Mutations in a minibinder against a YopX domain protein

The target was a YopX protein domain-containing protein from Gammaproteobacteria.

Target sequence: MIEPILENEFHHDGRGPELKRVVWTYEGKILKGFEYYNPEDVYEERNIKNIILEKVEVFSMAGEEVHGSIVANGETKAAIHRIVDSKWKTQFNPRHIADCEHYQIMFYDEIYDVICKSIVASTGRIVGDKKA

Starting binder sequence: SEEEERFFELFEELKEELEALAEKYGVEIEPSIERDEDGKVALFVVVDAGNGYTMMIYKGFENLEPLYPALLEHIEDFLDRVEAKLQ

This is the structural model for those sequences.
Amino acid sequence: MIEPILENEFHHDGRGPELKRVVWTYEGKILKGFEYYNPEDVYEERNIKNIILEKVEVFSMAGEEVHGSIVANGETKAAIHRIVDSKWKTQFNPRHIADCEHYQIMFYDEIYDVICKSIVASTGRIVGDKKA
Amino acid sequence: SEEEERFFELFEELKEELEALAEKYGVEIEPSIERDEDGKVALFVVVDAGNGYTMMIYKGFENLEPLYPALLEHIEDFLDRVEAKLQ
Repeated sequence: MIEPILENEFHHDGRGPELKRVVWTYEGKILKGFEYYNPEDVYEERNIKNIILEKVEVFSMAGEEVHGSIVANGETKAAIHRIVDSKWKTQFNPRHIADCEHYQIMFYDEIYDVICKSIVASTGRIVGDKKA
Repeated sequence: SEEEERFFELFEELKEELEALAEKYGVEIEPSIERDEDGKVALFVVVDAGNGYTMMIYKGFENLEPLYPALLEHIEDFLDRVEAKLQ
């Protein structure tokens, strides 16, 4: 079962928003989030949207054409959703992911499955991970 | 340390299992161990099936043994889906 998190307009071919950049932490190996464009916007810097992921423990990505997702092109279906009662999530050690959920993010060419604590959508570029 | 030695021993066993899967499906699977800036261990497994790709990160764990079933099942499920889409 899926639960919409953020409604996005889909392209007329049923694909999700255009992924501009996958953003990693300053030290390189941890998935931080995504920069993307909504279909109706002109693709320029002022229209960048972002998704920030908190506490990513597991992720997987596959090309849209080979991903087994059954999230069909819907009228108002979100490109970003939570997989309720995720079979995939139950296969990992619950001690590490007890406060996490399985999110699926559908972009135009690729689909991400992420086990993380939370997902936050906003506008603008994601600033690189700087040392505090 | 003794904990690090145990981790690497289990990692070598995992590599053997992943090589068997890679041969079975005719794909490339590349496991690796990374450390973050705090020195915490992360396991990366990259599967490249040519027309499909997956990467998993599991970090902050003390023992690989509980992960083996989940990792292997996830990778095999992914590879089965890739084969099904080619049909």

Every structure and binding effect described here was predicted by computation rather than measured.

Trial 1. Once p.Tyr58Ser was made, the predicted interaction remained about as strong as in the starting design, which stayed the reference. Tyr58, in the binder's third strand, had only grazed target Glu57 and Val58, so there may have been little to lose. The serine variant could not be placed reliably on the target.

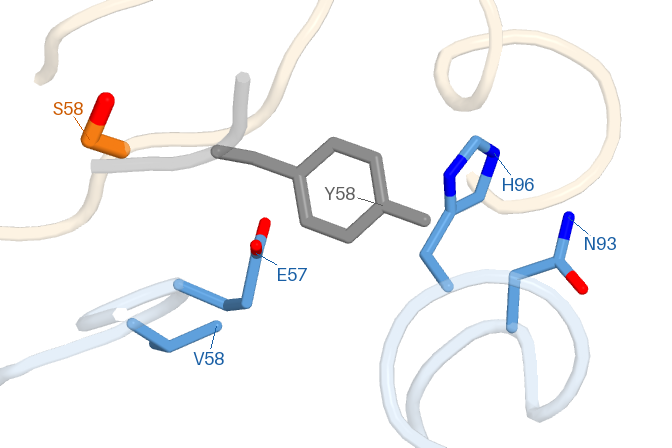
The p.Tyr58Ser variant overlaid on the reference pose, with the old side chain gray, the new one orange and target Glu57, Val58, Asn93 and His96 blue. The close-ups each come from a single predicted structure, whose polar contacts are dashed; the text goes by what most predictions agree on, which may be fewer bonds.

Trial 2. Against the target, the p.Tyr58Asn + p.Arg81Tyr variant was predicted to perform worse than the reference. Binder Arg81, in the second helix, had lightly touched target Val66 and Gly68, and the Tyr58 contacts were equally faint. With no dependable model of the new complex, the contacts did not explain the loss.

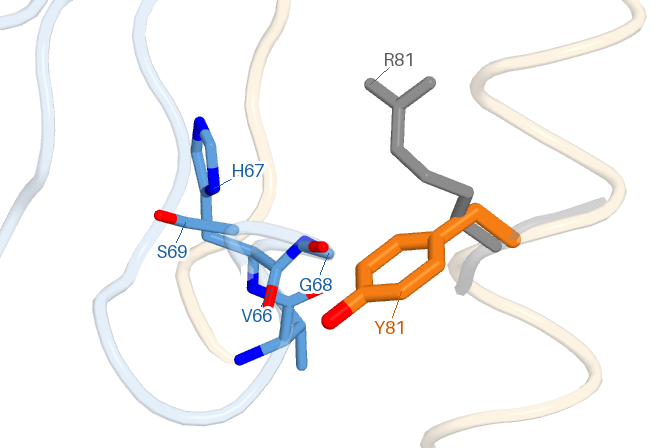
The p.Arg81Tyr mutation overlaid on the reference pose near target Val66, His67 and Gly68.

Trial 3. With p.Thr54Ser + p.His74Phe, the binder was expected to bind less tightly. Its strand residue Thr54 had hydrogen-bonded to target Ser60 and Met61, while its helical His74 had packed against and hydrogen-bonded to target Trp88. Phenylalanine lacks histidine's polar nitrogens, a possible cost, but the pose was uncertain and the two effects were not separated.

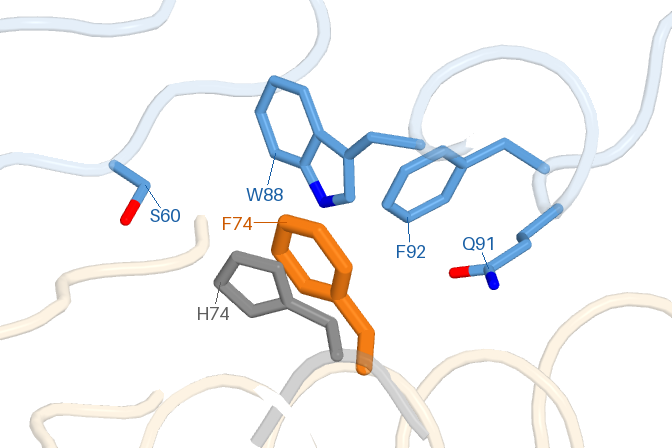
The p.His74Phe mutation overlaid on the reference pose near target Ser60, Trp88 and Phe92.

Trial 4. Once p.Ile57Tyr was made, the modelled interaction was strengthened, and the variant became the reference. In the binder's third strand, isoleucine had rested against target Phe59. Tyrosine kept that contact, reached target Ile30 and paired its backbone with that of Phe59. Binder Phe44 also met Phe59, although Thr54 lost its backbone bond to target Met61. The larger ring appeared to suit this hydrophobic patch in this particular strand alignment.

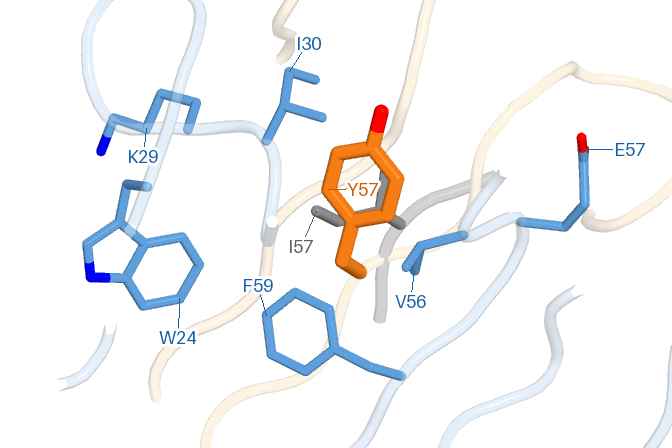
The p.Ile57Tyr mutation beside target Ile30, Glu57 and Phe59.

Trial 5. The p.Met55Arg + p.Tyr58Arg variant performed far worse than the reference in the predictions. In the reference, binder Met55 lay against target Phe59 and Met61, and Tyr58 against target Val58 and Phe92. Burying positive charges among these nonpolar groups was probably costly, though no reliable pose emerged and neither mutation could be blamed alone.

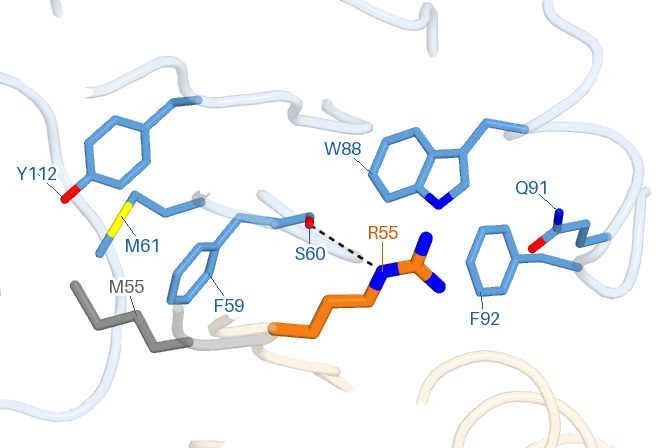
The p.Met55Arg mutation with target Phe59, Met61 and Tyr112.

Trial 6. With p.Leu67Tyr + p.Asp77Ala, the binder was expected to bind far more tightly, and both second-helix mutations entered the reference. Leu67 had contacted target Phe92, whereas tyrosine spread across target Trp88, Gln91 and Phe92. Ala77 gave up the aspartate's hydrogen bond to the target Ser69 backbone and made no lasting contact. Elsewhere, binder Lys59 gained a salt bridge to target Glu57, and binder Asn63 engaged target Glu57 and Val58. Broader aromatic packing plausibly helped, but the gain belonged to the pair.

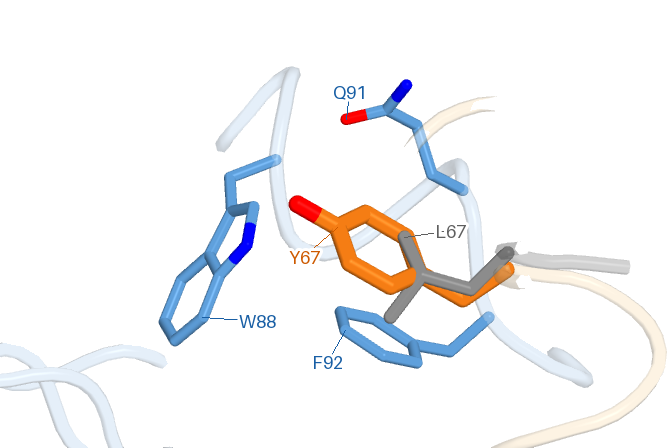
The p.Leu67Tyr mutation beside target Trp88, Gln91 and Phe92.

Trial 7. Once p.Tyr57Ile + p.Glu62Tyr was introduced, the predicted interaction was severely undermined. Binder Tyr57 had packed against target Ile30, Glu57 and Phe59, but isoleucine only skimmed target Phe59 and Ser60. In the binder's second helix, Tyr62 leaned on target His96 as glutamate had. The binder shifted, with Met56 replacing Thr54 as a partner of the target Met61 backbone, which suggested a disturbed strand pairing.

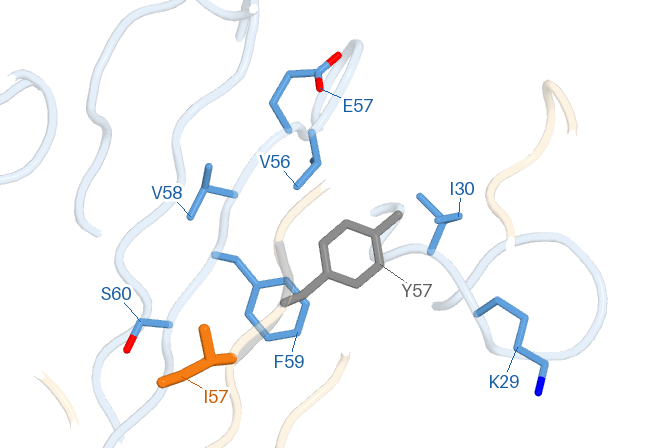
The p.Tyr57Ile mutation with target Ile30, Glu57, Phe59 and Ser60.

Trial 8. Against the target, the p.Lys59Val + p.Glu62Tyr variant was computed to be on par with the reference, which was retained. Valine in the binder's third strand surrendered the lysine's salt bridge and backbone bond to target Glu57. Tyr62 stayed against target His96 and made a backbone hydrogen bond to target Asn93, while binder Met56 paired with target Met61. The new contacts may have offset the losses.

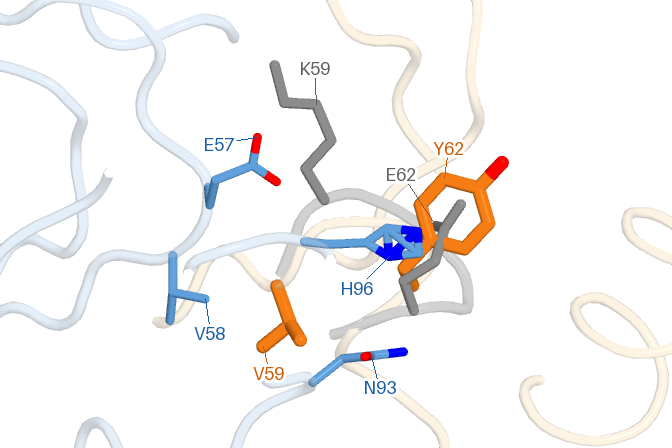
The p.Lys59Val + p.Glu62Tyr mutations near target Glu57, Asn93 and His96, with the reference overlaid on the new pose.

Trial 9. With p.Phe44Glu + p.Lys85Arg, much weaker binding was expected. Phe44, in the binder's second strand, had covered target Lys29 and Phe59, and Lys85, near the end of the second helix, had lain against target Glu65 and Val66. Exchanging a ring for a carboxylate was the harsher change chemically, but the paired mutations and an unresolved pose left the cause open.

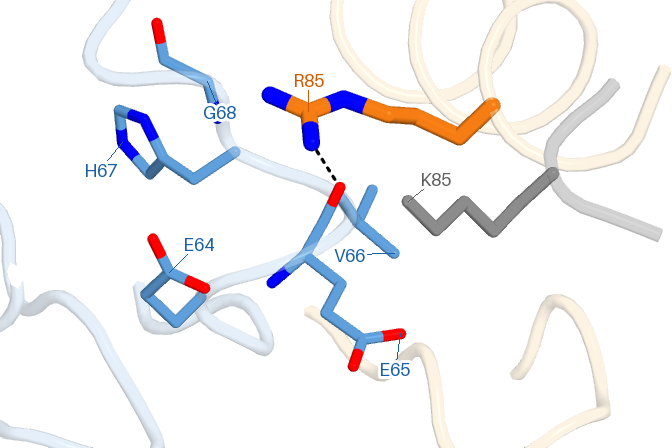
The p.Lys85Arg mutation near target Glu64, Glu65 and Val66.

Trial 10. Once p.Glu62Tyr was made alone, the computed interaction was greatly weakened. The tyrosine scarcely reached target His96, against which glutamate had packed. Binder Asn63 lost its hold on target Glu57 and Val58, and binder Asp36 left target Ile30. Since the same mutation had been tolerated alongside Val59, its cost seemed to depend on the neighbouring strand.

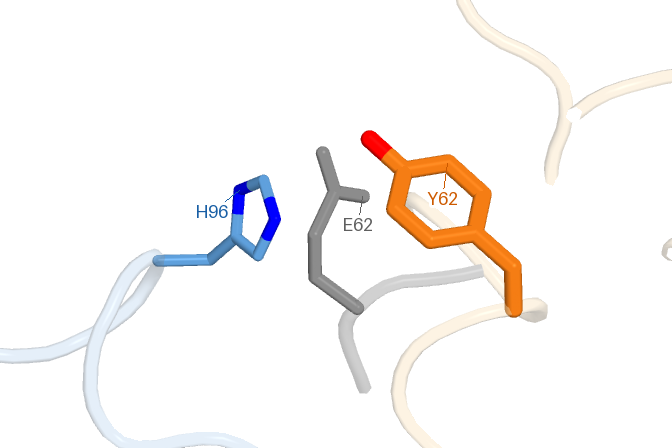
The p.Glu62Tyr mutation beside target His96, with the reference overlaid on the new pose.

Trial 11. The p.Thr54Asn + p.Tyr57Ile variant was predicted to perform far worse than the reference. Binder Thr54 had bonded to the target Met61 backbone and touched Ala62; in the displaced pose, Asn54 made a backbone bond to target Gly63 instead. Ile57 again lost the tyrosine's packing and its backbone bond to target Phe59. New contacts from binder Tyr53 to target Glu65 and Val66 apparently did not compensate.

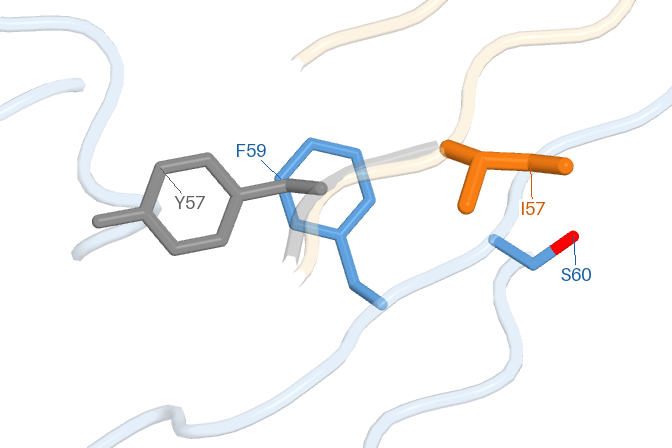
The p.Tyr57Ile mutation near target Phe59 and Ser60, with the reference overlaid on the new pose.

Trial 12. With p.Tyr57Ile alone, the binder was expected to bind far less tightly. Isoleucine merely brushed target Val58 and Phe59, and the binder moved so that its Met56 met target Phe59 and its Tyr58 met target Ile30. In this background, which carried Lys59, Tyr57 seemed to hold the strand in its favourable alignment.

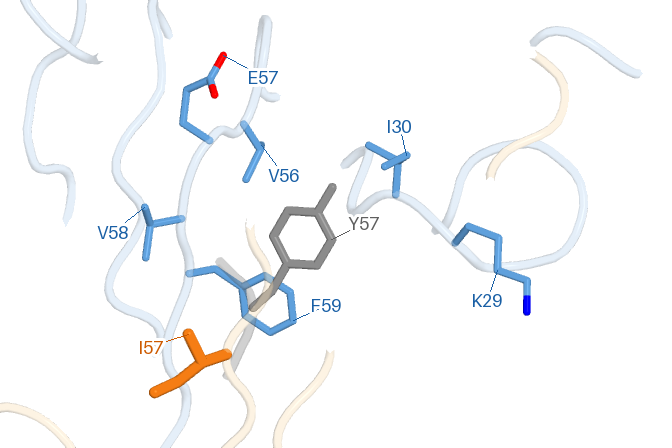
The p.Tyr57Ile mutation with target Ile30, Val58 and Phe59.

Trial 13. Once p.Asn63Glu was made, the predicted interaction was sharply undermined. Asn63, early in the binder's second helix, had hydrogen-bonded to target Glu57 and nestled against target Val58. Glutamate removed the amide donor and would have set one negative charge near another. Repulsion was a reasonable inference, although there was no trustworthy pose to confirm it.

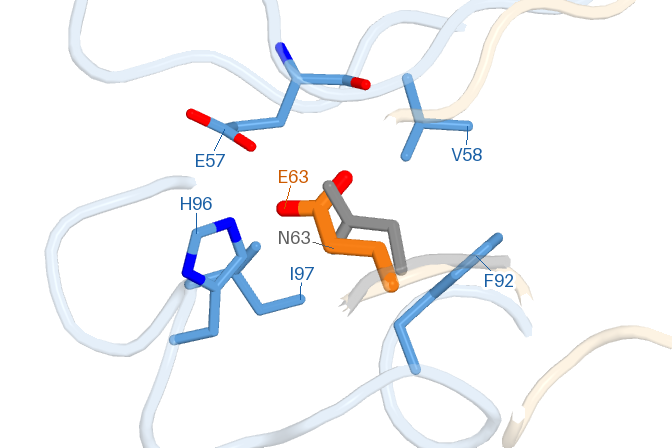
The p.Asn63Glu mutation overlaid on the reference pose near target Glu57, Val58 and Phe92.

Trial 14. Against the target, the p.Tyr67Phe variant was computed to fare far worse than the reference. Although only a hydroxyl was removed, the ring lost its packing against target Trp88 and Phe92 and hardly reached Gln91. Binder Met55 left target Trp24 and Tyr112, and the Lys59 salt bridge disappeared. An aromatic ring alone seemed insufficient, perhaps because the hydroxyl positioned it through a polar contact.

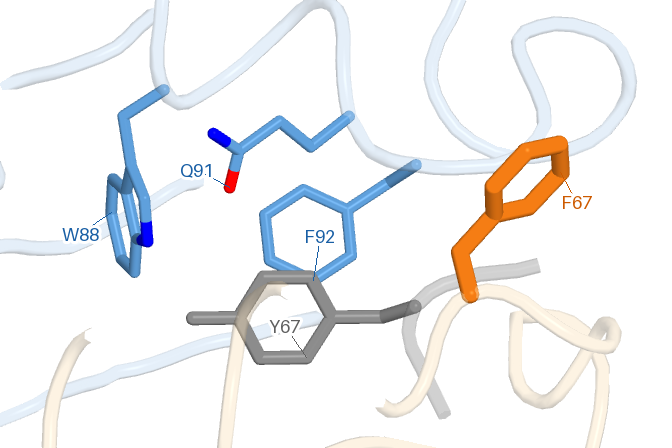
The p.Tyr67Phe mutation beside target Trp88, Gln91 and Phe92.

Trial 15. With p.Lys59Val, the binder was expected to bind about as tightly, and the reference was unchanged. Valine lost the lysine's bonds to target Glu57 and made only glancing contact there and at Val58. Binder Tyr53 moved from target Met61 to Val66, and binder Met56 engaged target Phe59 and Ser60. The salt bridge appeared dispensable when the strand found other contacts.

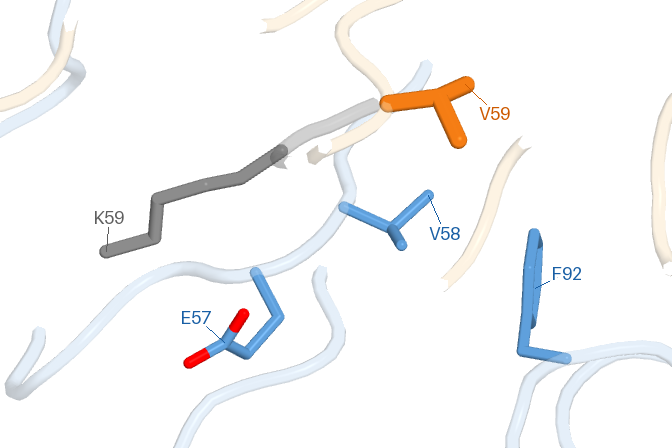
The p.Lys59Val mutation near target Glu57, Val58 and Phe92, with the reference overlaid on the new pose.

Trial 16. Once p.Tyr57Ile + p.Lys59Val was introduced, the predicted interaction was strengthened, and the variant became the reference. Neither new side chain made much contact with the target. Instead, the backbone bonds to target Met61, Phe59 and Glu57 passed from binder Met55, Tyr57 and Lys59 to Met56, Tyr58 and Gly60, a slip of one residue. Tyr58 thereby took over the packing against target Ile30, Glu57 and Phe59. Separately, one mutation had been very harmful and the other neutral. Together they probably let the strand settle into its new register by removing both side chains that favoured the old one.

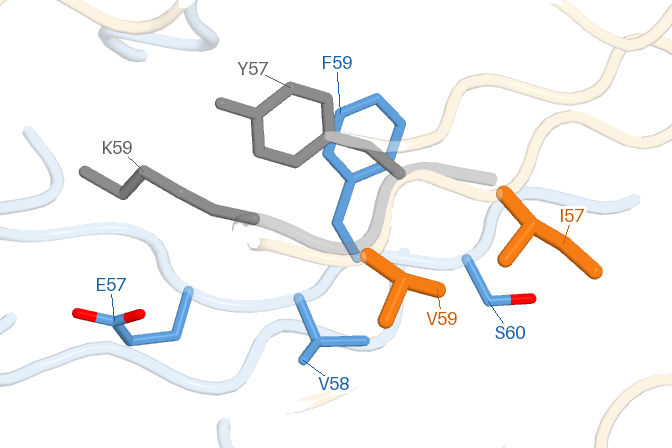
The p.Tyr57Ile + p.Lys59Val mutations near target Glu57, Val58, Phe59 and Ser60, with the previous reference overlaid on the new pose.

The best design was that of trial 16. It differed from the start by p.Lys59Val + p.Leu67Tyr + p.Asp77Ala and was predicted to bind far better.

Final binder sequence: SEEEERFFELFEELKEELEALAEKYGVEIEPSIERDEDGKVALFVVVDAGNGYTMMIYVGFENLEPYYPALLEHIEAFLDRVEAKLQ

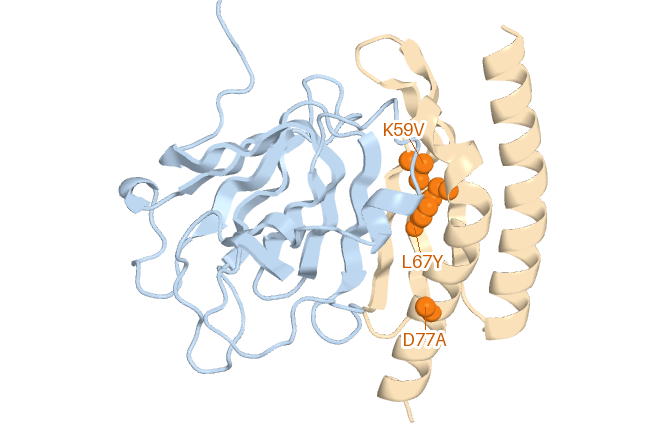
The final complex, with the target pale blue, the binder pale orange and side chains that differ from the start as orange spheres.

The predictions favoured a binder strand paired with the backbone of target Glu57, Phe59 and Met61, with large nonpolar or aromatic side chains over target Ile30, Phe59 and Met61. Binder Phe44, Met56 and Tyr58 supplied these, with the β-branched Ile57 and Val59 preferred as a pair. On the binder's helix, the predictions favoured tyrosine at position 67, which finally hydrogen-bonded to target Trp88 and packed against Trp88, Gln91 and Phe92, and a neutral amide at 63, beside target Val58, Phe92 and Asn93. Binder Tyr53, Phe78, Arg81 and Val82 surrounded target Val66, though their individual worth, like that of Ala77, was untested.

The predictions disfavoured phenylalanine at binder position 67, glutamate at 63, and either Ile57 or Tyr62 while Lys59 remained. Less certainly, since they arose only in paired mutations, charges at the packing positions 44, 55 and 58 were also disfavoured.